The target is DNA-directed RNA polymerase subunit Rpo4 from Candidatus Pacearchaeota: MIKDKKPITLAEARGLLKDAEGEKAKATADLIKKFTKINASDAIALKQQLMALDIAKLKEEDIVKIVDFMPEDADDVRKIFSGYDISLEQDEITKILEVIKKKK

The starting design is an 89-residue minibinder: MSKVERFAEKHADRIKKLSPESRETLLGLAELSMMIAEYDDRAGLAFFNIQAKKIAKGDPELRALFREARKELFGEDAKDYSGLDGLDQ

Predicted starting complex, target first:
């Protein structure tokens, strides 16, 4: 099943929902805005910067989770992938957090 | 009745003591997390815990309500992926 060949962030989805749909879509967009503070263009840029780190363990869908969740510390990063077959090294986590912090 | 509505009804007295902003935030996070969970239940739970930890810093009553919401939405055995439970230490 091909469902997420190009996974998008919540911020990107919000941009699509605000312009294209009815009251339900607008309410969903408002919810996303409340909990994801970056706009769609910043989310795309952040996704690209995280992809450029070239962390072999992470697929694009994993990078999207990092953008959507905006982890604040190493514990947050590790918790995003708790229960999956992904174990990040400390230097990988540090690189991720450096990218996230520059966007703040 | 949705899980978010059951949570809200079960804890109505505590929720109405929150500021309007805190009520909206609590219920909005619950709703968005359940939408994510329809797609990926682990992602929904992790999103909830991480955002709840950020939001509930310095607000023990809101933190307690987030923990109750987690239980209603994801079950009593739901793991604290972000350390929300540790904020009360």
């Amino acid at each position: 099943m091909i469902k997420d060949k190009k996974p998008i962030t919540l911020a990107e989805a919000r941009g699509l929902l605000k312009d294209a749909e009815g009251e339900k879509a607008k309410a969903t967009a408002d919810l996303i805005k409340k909990f994801t503070k970056i706009n769609a263009s910043d989310a795309i840029a952040l996704k690209q910067q995280l992809m450029a780190l070239d962390i072999a363990k992470l697929k694009e869908e994993d990078i999207v989770k990092i953008v959507d969740f905006m982890p604040e510390d190493a514990d947050d990063v590790r918790k995003i992938f708790s229960g999956y077959d992904i174990s990040l090294e400390q230097d990988e986590i540090t690189k991720i957090l450096e990218v996230i912090k520059k966007k703040k | 009745m949705s899980k978010v509505e059951r949570f809200a009804e079960k804890h109505a007295d505590r929720i109405k003591k929150l500021s309007p902003e805190s009520r909206e935030t609590l219920l909005g996070l619950a709703e968005l997390s359940m939408m994510i969970a329809e797609y990926d239940d682990r992602a929904g739970l992790a999103f909830f815990n991480i955002q709840a930890k950020k939001i509930a810093k310095g607000d023990p009553e809101l933190r307690a309500l987030f923990r109750e919401a987690r239980k209603e939405l994801f079950g009593e055995d739901a793991k604290d992926y972000s350390g929300l439970d540790g904020l009360d230490q």

The site on the target combines a hydrophobic surface (Leu10, Leu31, Ile32, Phe35 and Phe69) with an acidic stretch (Glu72, Asp73, Asp75 and Asp76), followed by Lys79 and a loop carrying Tyr84. The binder meets it mainly through helices 2 and 3. All structures and binding changes described here are computational predictions, not experimental observations. Each round mutates the current lead, which is replaced only when a variant improves on it.

In round 1, Arg42His + Lys54Ala confers diminished predicted binding relative to the starting design. Binder Arg42 originally hydrogen-bonds to the backbone of target Gly83, and binder Lys54 to that of target Phe69 and Met70. Shorter side chains may forfeit these bonds, but the variant cannot be placed reliably, and neither mutation can be blamed alone.

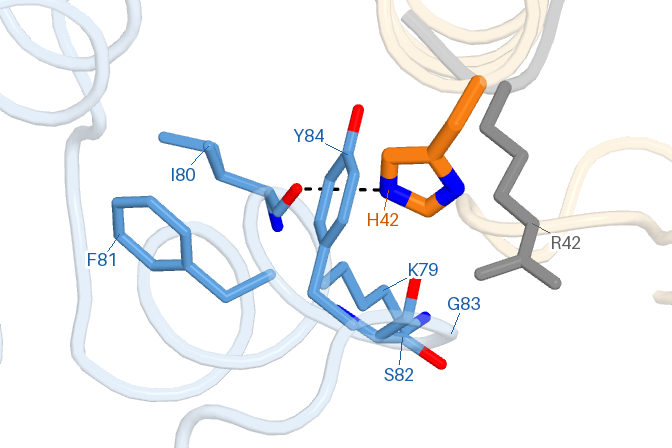
Arg42His near target Gly83 and Tyr84, with the old side chain gray, the new one orange and target residues blue. Here and below, any dashes link polar atoms that lie close in one sampled model; the text counts only contacts that most of the models share.

With Leu32Tyr + Lys54Pro, in round 2, the binder is expected to hold the target less firmly. Binder Leu32 normally rests against target Ile32 and Phe35. No dependable arrangement emerges for the variant, although a hydroxyl on this nonpolar surface and a proline within helix 3 are both plausible liabilities.

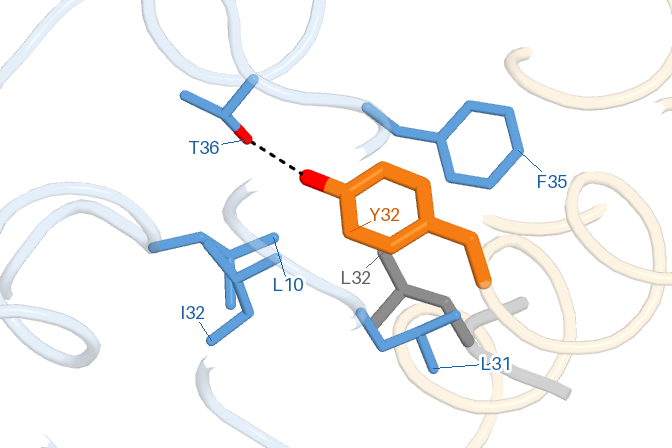
Leu32Tyr beside target Leu31, Ile32 and Phe35.

Round 3 introduces Lys54Asp alone, and computed affinity worsens. The binding geometry is again uncertain. Aspartate cannot donate lysine's hydrogen bonds to the target backbone, and its charge is probably unwelcome beside target Glu72.

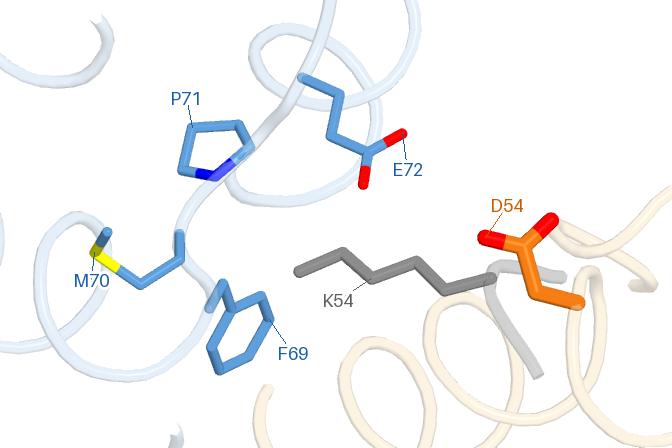
Lys54Asp near target Phe69, Met70 and Glu72.

Round 4 examines Lys53His, which is predicted to reduce binding. The lysine forms a salt bridge with target Asp76, whereas histidine only grazes target Lys79. Binder Gln51 and Lys54 also lose their bonds to the backbone of target Phe69. A shorter, largely neutral side chain seems a poorer partner for the acidic stretch.

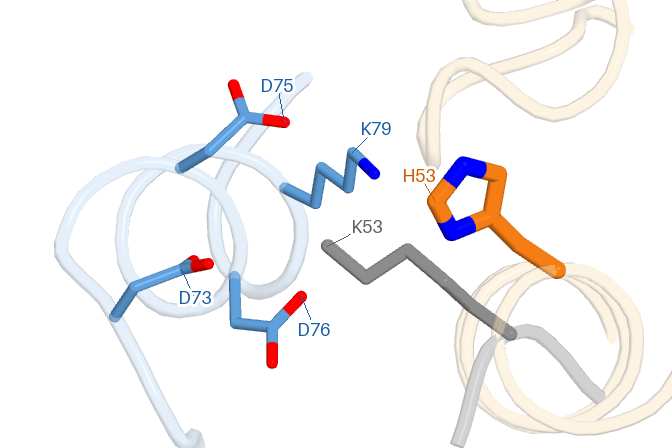
Lys53His with target Asp76 and Lys79.

Leu84Val, in round 5, is a predicted winner for binding and becomes the current lead. Leucine in this binder loop makes no steady contact, while valine lightly brushes target Asp75 and Lys79. Binder Leu32 also gains target Leu31, and binder Ile50 gains target Lys79, though some other contacts lapse. The benefit may therefore come from a resettling of the wider interface.

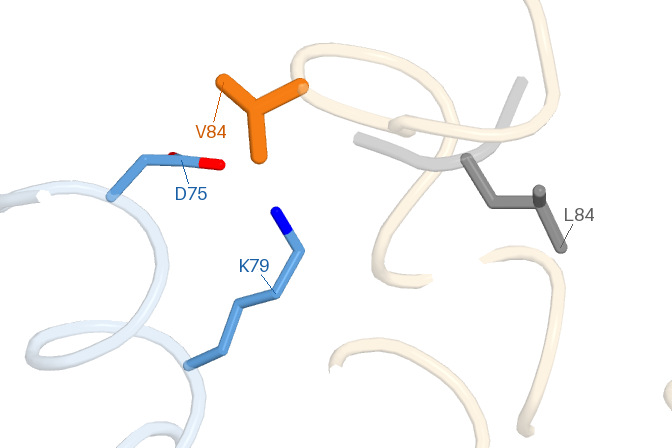
Leu84Val near target Asp75 and Lys79, with the old binder superimposed on the new pose.

In round 6, Gly28Asn + Asp40Glu confers weaker modelled binding than the current lead. Binder Asn28 meets target Leu31 and Phe35 more fully than glycine does, and binder Glu40 preserves the salt bridge to target Lys65 and the hydrogen bond to target Tyr84. Binder Thr25 leaves target Phe35, but the contacts do not clearly explain the decline.

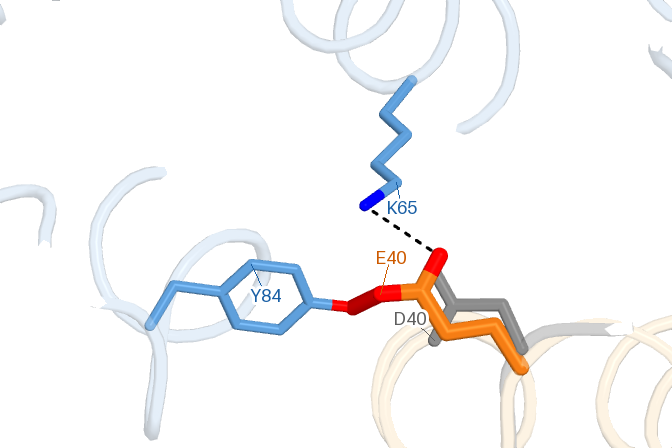
Asp40Glu with target Lys65 and Tyr84.

With Leu32Phe, in round 7, the binder is predicted to grip the target more firmly, and the mutation is carried forward. Phenylalanine keeps leucine's contacts with target Leu31, Ile32 and Phe35 and extends to Leu10. The larger nonpolar ring probably fills this hydrophobic patch more completely, without burying a polar group.

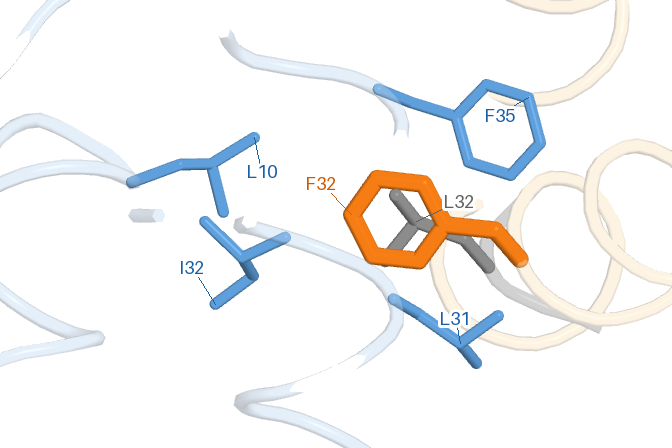
Leu32Phe among target Leu10, Leu31, Ile32 and Phe35.

Round 8 introduces Met35Ile, and computed affinity is roughly maintained. Methionine lies against target Thr28, whereas the branched isoleucine only skims target Thr28 and Leu31. Close contact here appears to contribute little, and the lead keeps methionine.

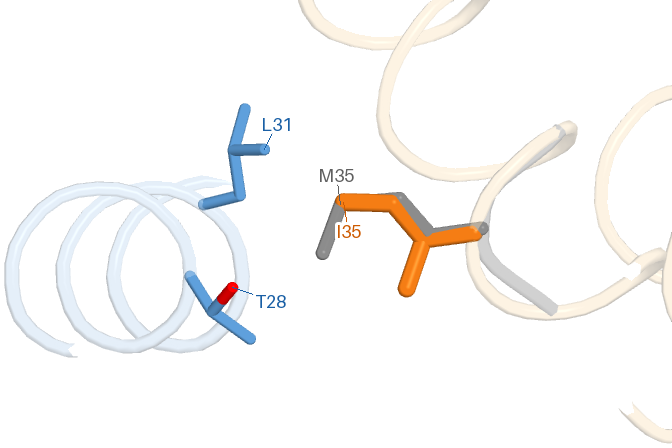
Met35Ile beside target Thr28 and Leu31.

Round 9 examines Ala46Asn, which does little to predicted binding and is not retained. Alanine makes only glancing contacts, while asparagine hydrogen-bonds to the backbone of target Lys79, Ile80 and Ser82. The cost of desolvating the amide may offset these gains, as may the loss of the bond from binder Gln51 to target Phe69.

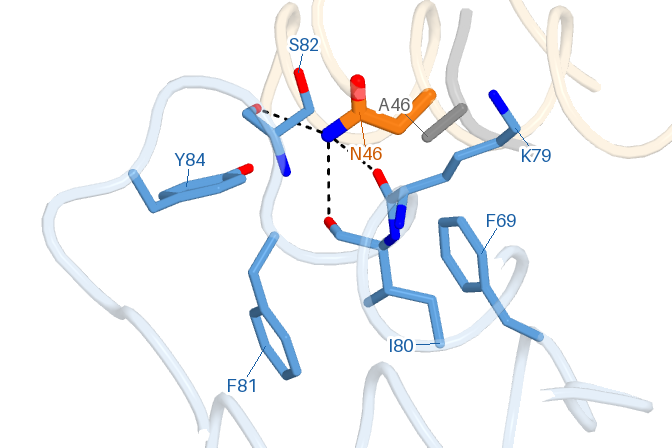
Ala46Asn near target Lys79, Ile80 and Ser82.

Ile55Val, in round 10, is a predicted loss for binding. Isoleucine reaches target Phe35, but valine, one carbon smaller, has no consistent partner. That extra hydrophobic reach is the likely difference.

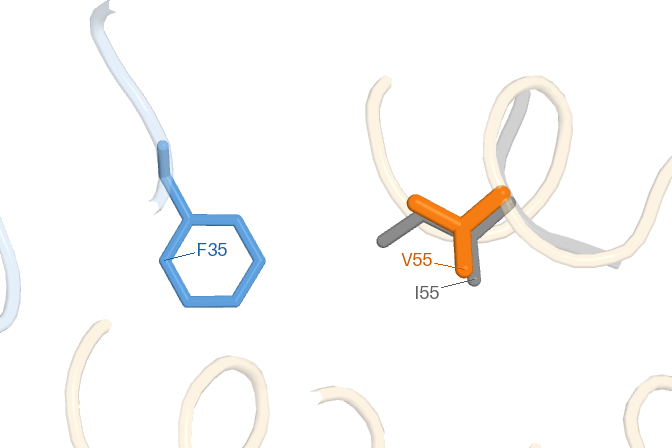
Ile55Val with target Phe35.

In round 11, Asp40Ser confers essentially no change in modelled binding, so the lead stands. Serine gives up the salt bridge to target Lys65 but keeps the hydrogen bond to target Tyr84, suggesting that charge is dispensable at this loop position.

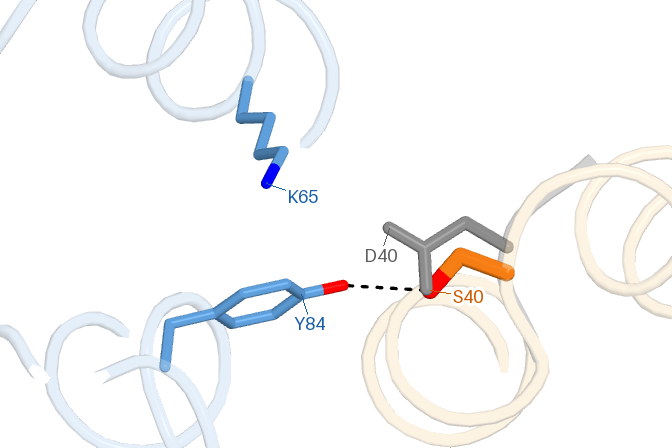
Asp40Ser with target Lys65 and Tyr84.

With Phe32Tyr + Phe47Trp, in round 12, the binder is expected to hold the target less tightly. Tyrosine gains a hydrogen bond to target Thr36 but loses target Leu10, while tryptophan covers target Phe35 and Phe69 as its predecessor does. Added polarity or bulk may disturb the hydrophobic centre, though the two effects cannot be separated.

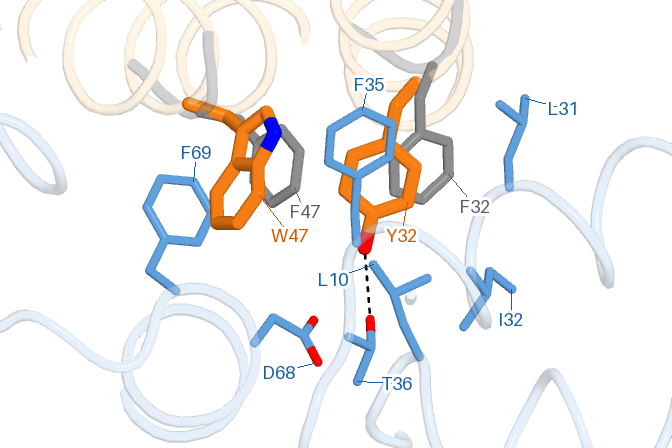
Phe32Tyr + Phe47Trp among target Leu10, Phe35, Thr36 and Phe69.

Round 13 introduces Ala46Leu + Gln51Leu, and computed affinity falls. Binder Leu46 settles against target Phe69, while binder Leu51 trades glutamine's bond to that residue's backbone for contact with target Phe35. Binder Phe47 meanwhile loses target Phe35, so the new hydrophobic contacts may merely displace existing ones.

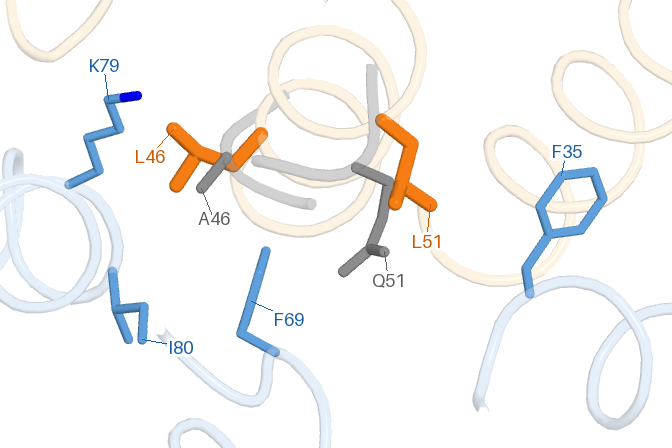
Ala46Leu + Gln51Leu near target Phe35 and Phe69.

Round 14 examines Leu29Phe + Phe32Tyr, which is predicted to weaken binding. Binder position 29 still meets target Phe35, and the tyrosine bonds to target Thr36, this time retaining Leu10. Binder Thr25 and Phe47 both lose target Phe35, however, which suggests crowding around that ring by either or both mutations.

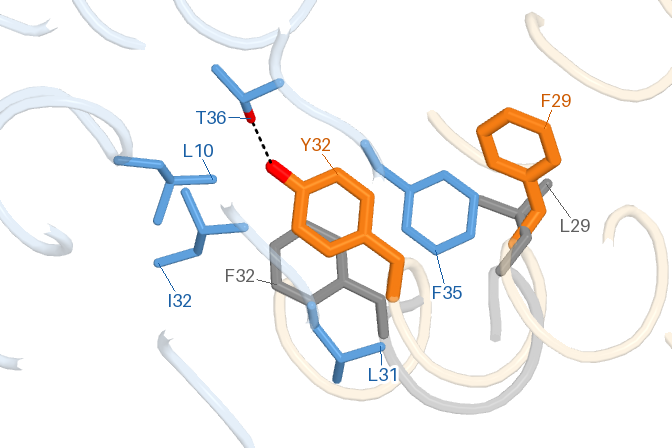
Leu29Phe + Phe32Tyr around target Leu10, Phe35 and Thr36.

Ala46Tyr, in round 15, is a heavy loss for predicted binding. Tyrosine presses against target Lys79 and Ser82, while binder Arg42 loses its hydrogen bond to target Gly83 and its contact with target Tyr84. Since asparagine is tolerated here, the ring is probably too large and pushes helix 3 away from the target loop.

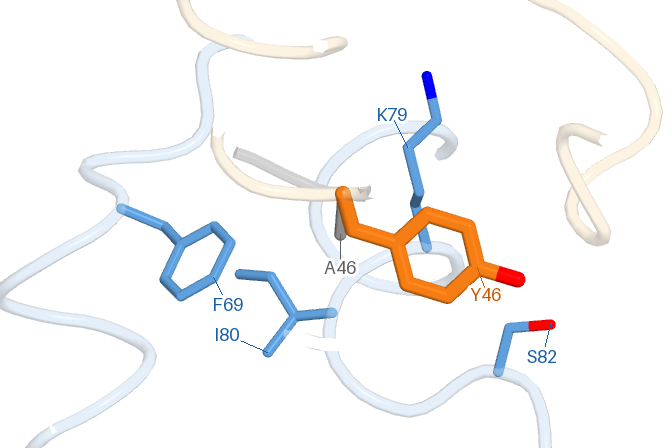
Ala46Tyr beside target Phe69, Lys79 and Ser82.

In round 16, Lys54Gln confers about the same modelled binding as the current lead, which keeps lysine. Glutamine stays against target Glu72 and exchanges the backbone bond at target Met70 for a hydrogen bond to target Asp76. A neutral donor apparently suffices where aspartate does not.

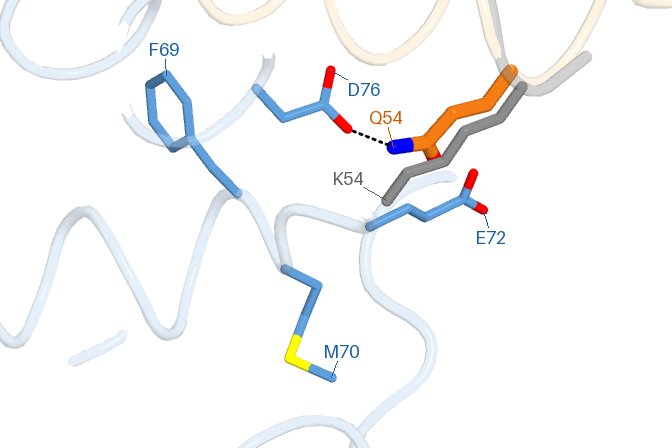
Lys54Gln with target Met70, Glu72 and Asp76.

With Arg42Asn + Tyr81Lys, in round 17, the binder is predicted to hold the target more firmly, and both mutations join the lead. Asparagine remains against target Tyr84 but drops arginine's bond to target Gly83, and lysine retains only a trace of tyrosine's contact with target Ser82. Binder Ala46 gains firmer contact with target Phe69, perhaps reflecting better seating of helix 3. The contacts otherwise leave the gain unexplained, and neither mutation can be credited alone.

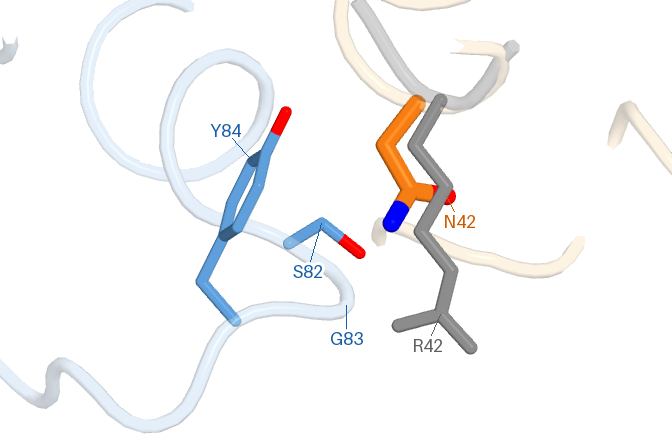
Arg42Asn near target Ser82, Gly83 and Tyr84.

Round 18 introduces Lys54Arg, and computed affinity worsens. Arginine keeps the backbone bond to target Met70 and adds salt bridges to target Glu72 and Asp76. However, binder Ala46 and Gln51 lose their interactions with target Phe69, and binder Ile50 loses target Ile80. Accommodating the larger group may cost more than the new charge pairs return.

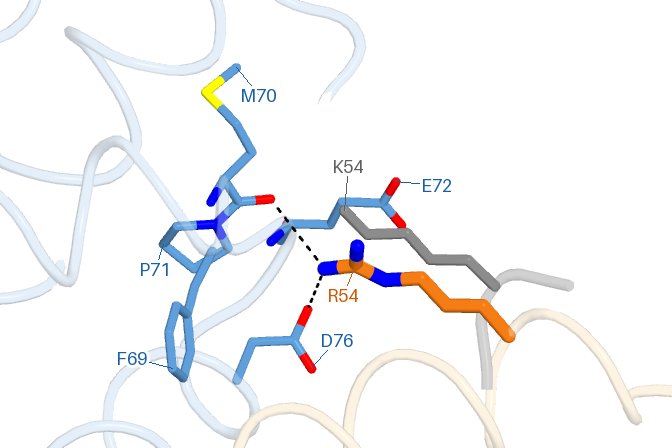
Lys54Arg with target Met70, Glu72 and Asp76.

The best design overall carries Leu32Phe + Arg42Asn + Tyr81Lys + Leu84Val, has a confidently modelled interface, and is predicted to bind far better than the start: MSKVERFAEKHADRIKKLSPESRETLLGLAEFSMMIAEYDDNAGLAFFNIQAKKIAKGDPELRALFREARKELFGEDAKDKSGVDGLDQ

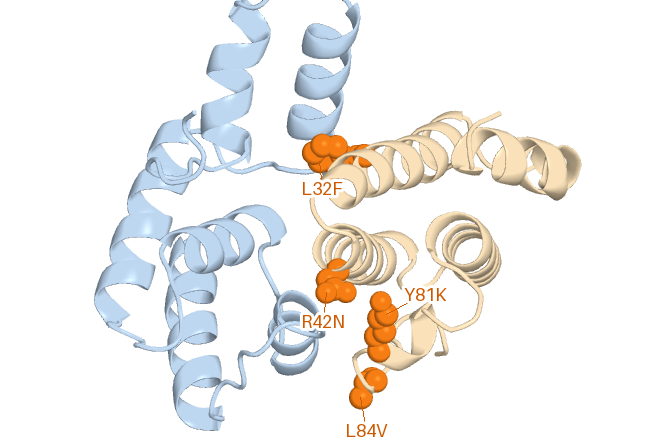
The final complex, with the target pale blue, the binder pale orange and side chains that differ from the start as orange spheres.

Against this target, the predictions favor a closely fitted hydrophobic centre. Binder Phe32 spans target Leu10, Leu31, Ile32 and Phe35, while binder Leu29, Phe47, Ile50 and Ile55 together cover target Phe35 and Phe69. Facing the acidic stretch, they favor lysine over histidine at binder position 53, and lysine or glutamine at 54. Position 46 suits a small residue, alanine or asparagine, position 40 accepts aspartate or serine as a partner for target Tyr84, and position 35 accepts methionine or isoleucine. At the binder's periphery, Val84 and the pairing of Asn42 with Lys81 are preferred.

The predictions disfavor tyrosine at binder position 46 most strongly, along with valine at 55 and aspartate or arginine at 54. Every variant with tyrosine at 32 also fares worse, although each carries a second mutation. Extra hydrogen bonds and salt bridges bring no predicted gain in these rounds when established contacts around target Phe35 and Phe69 are lost in exchange.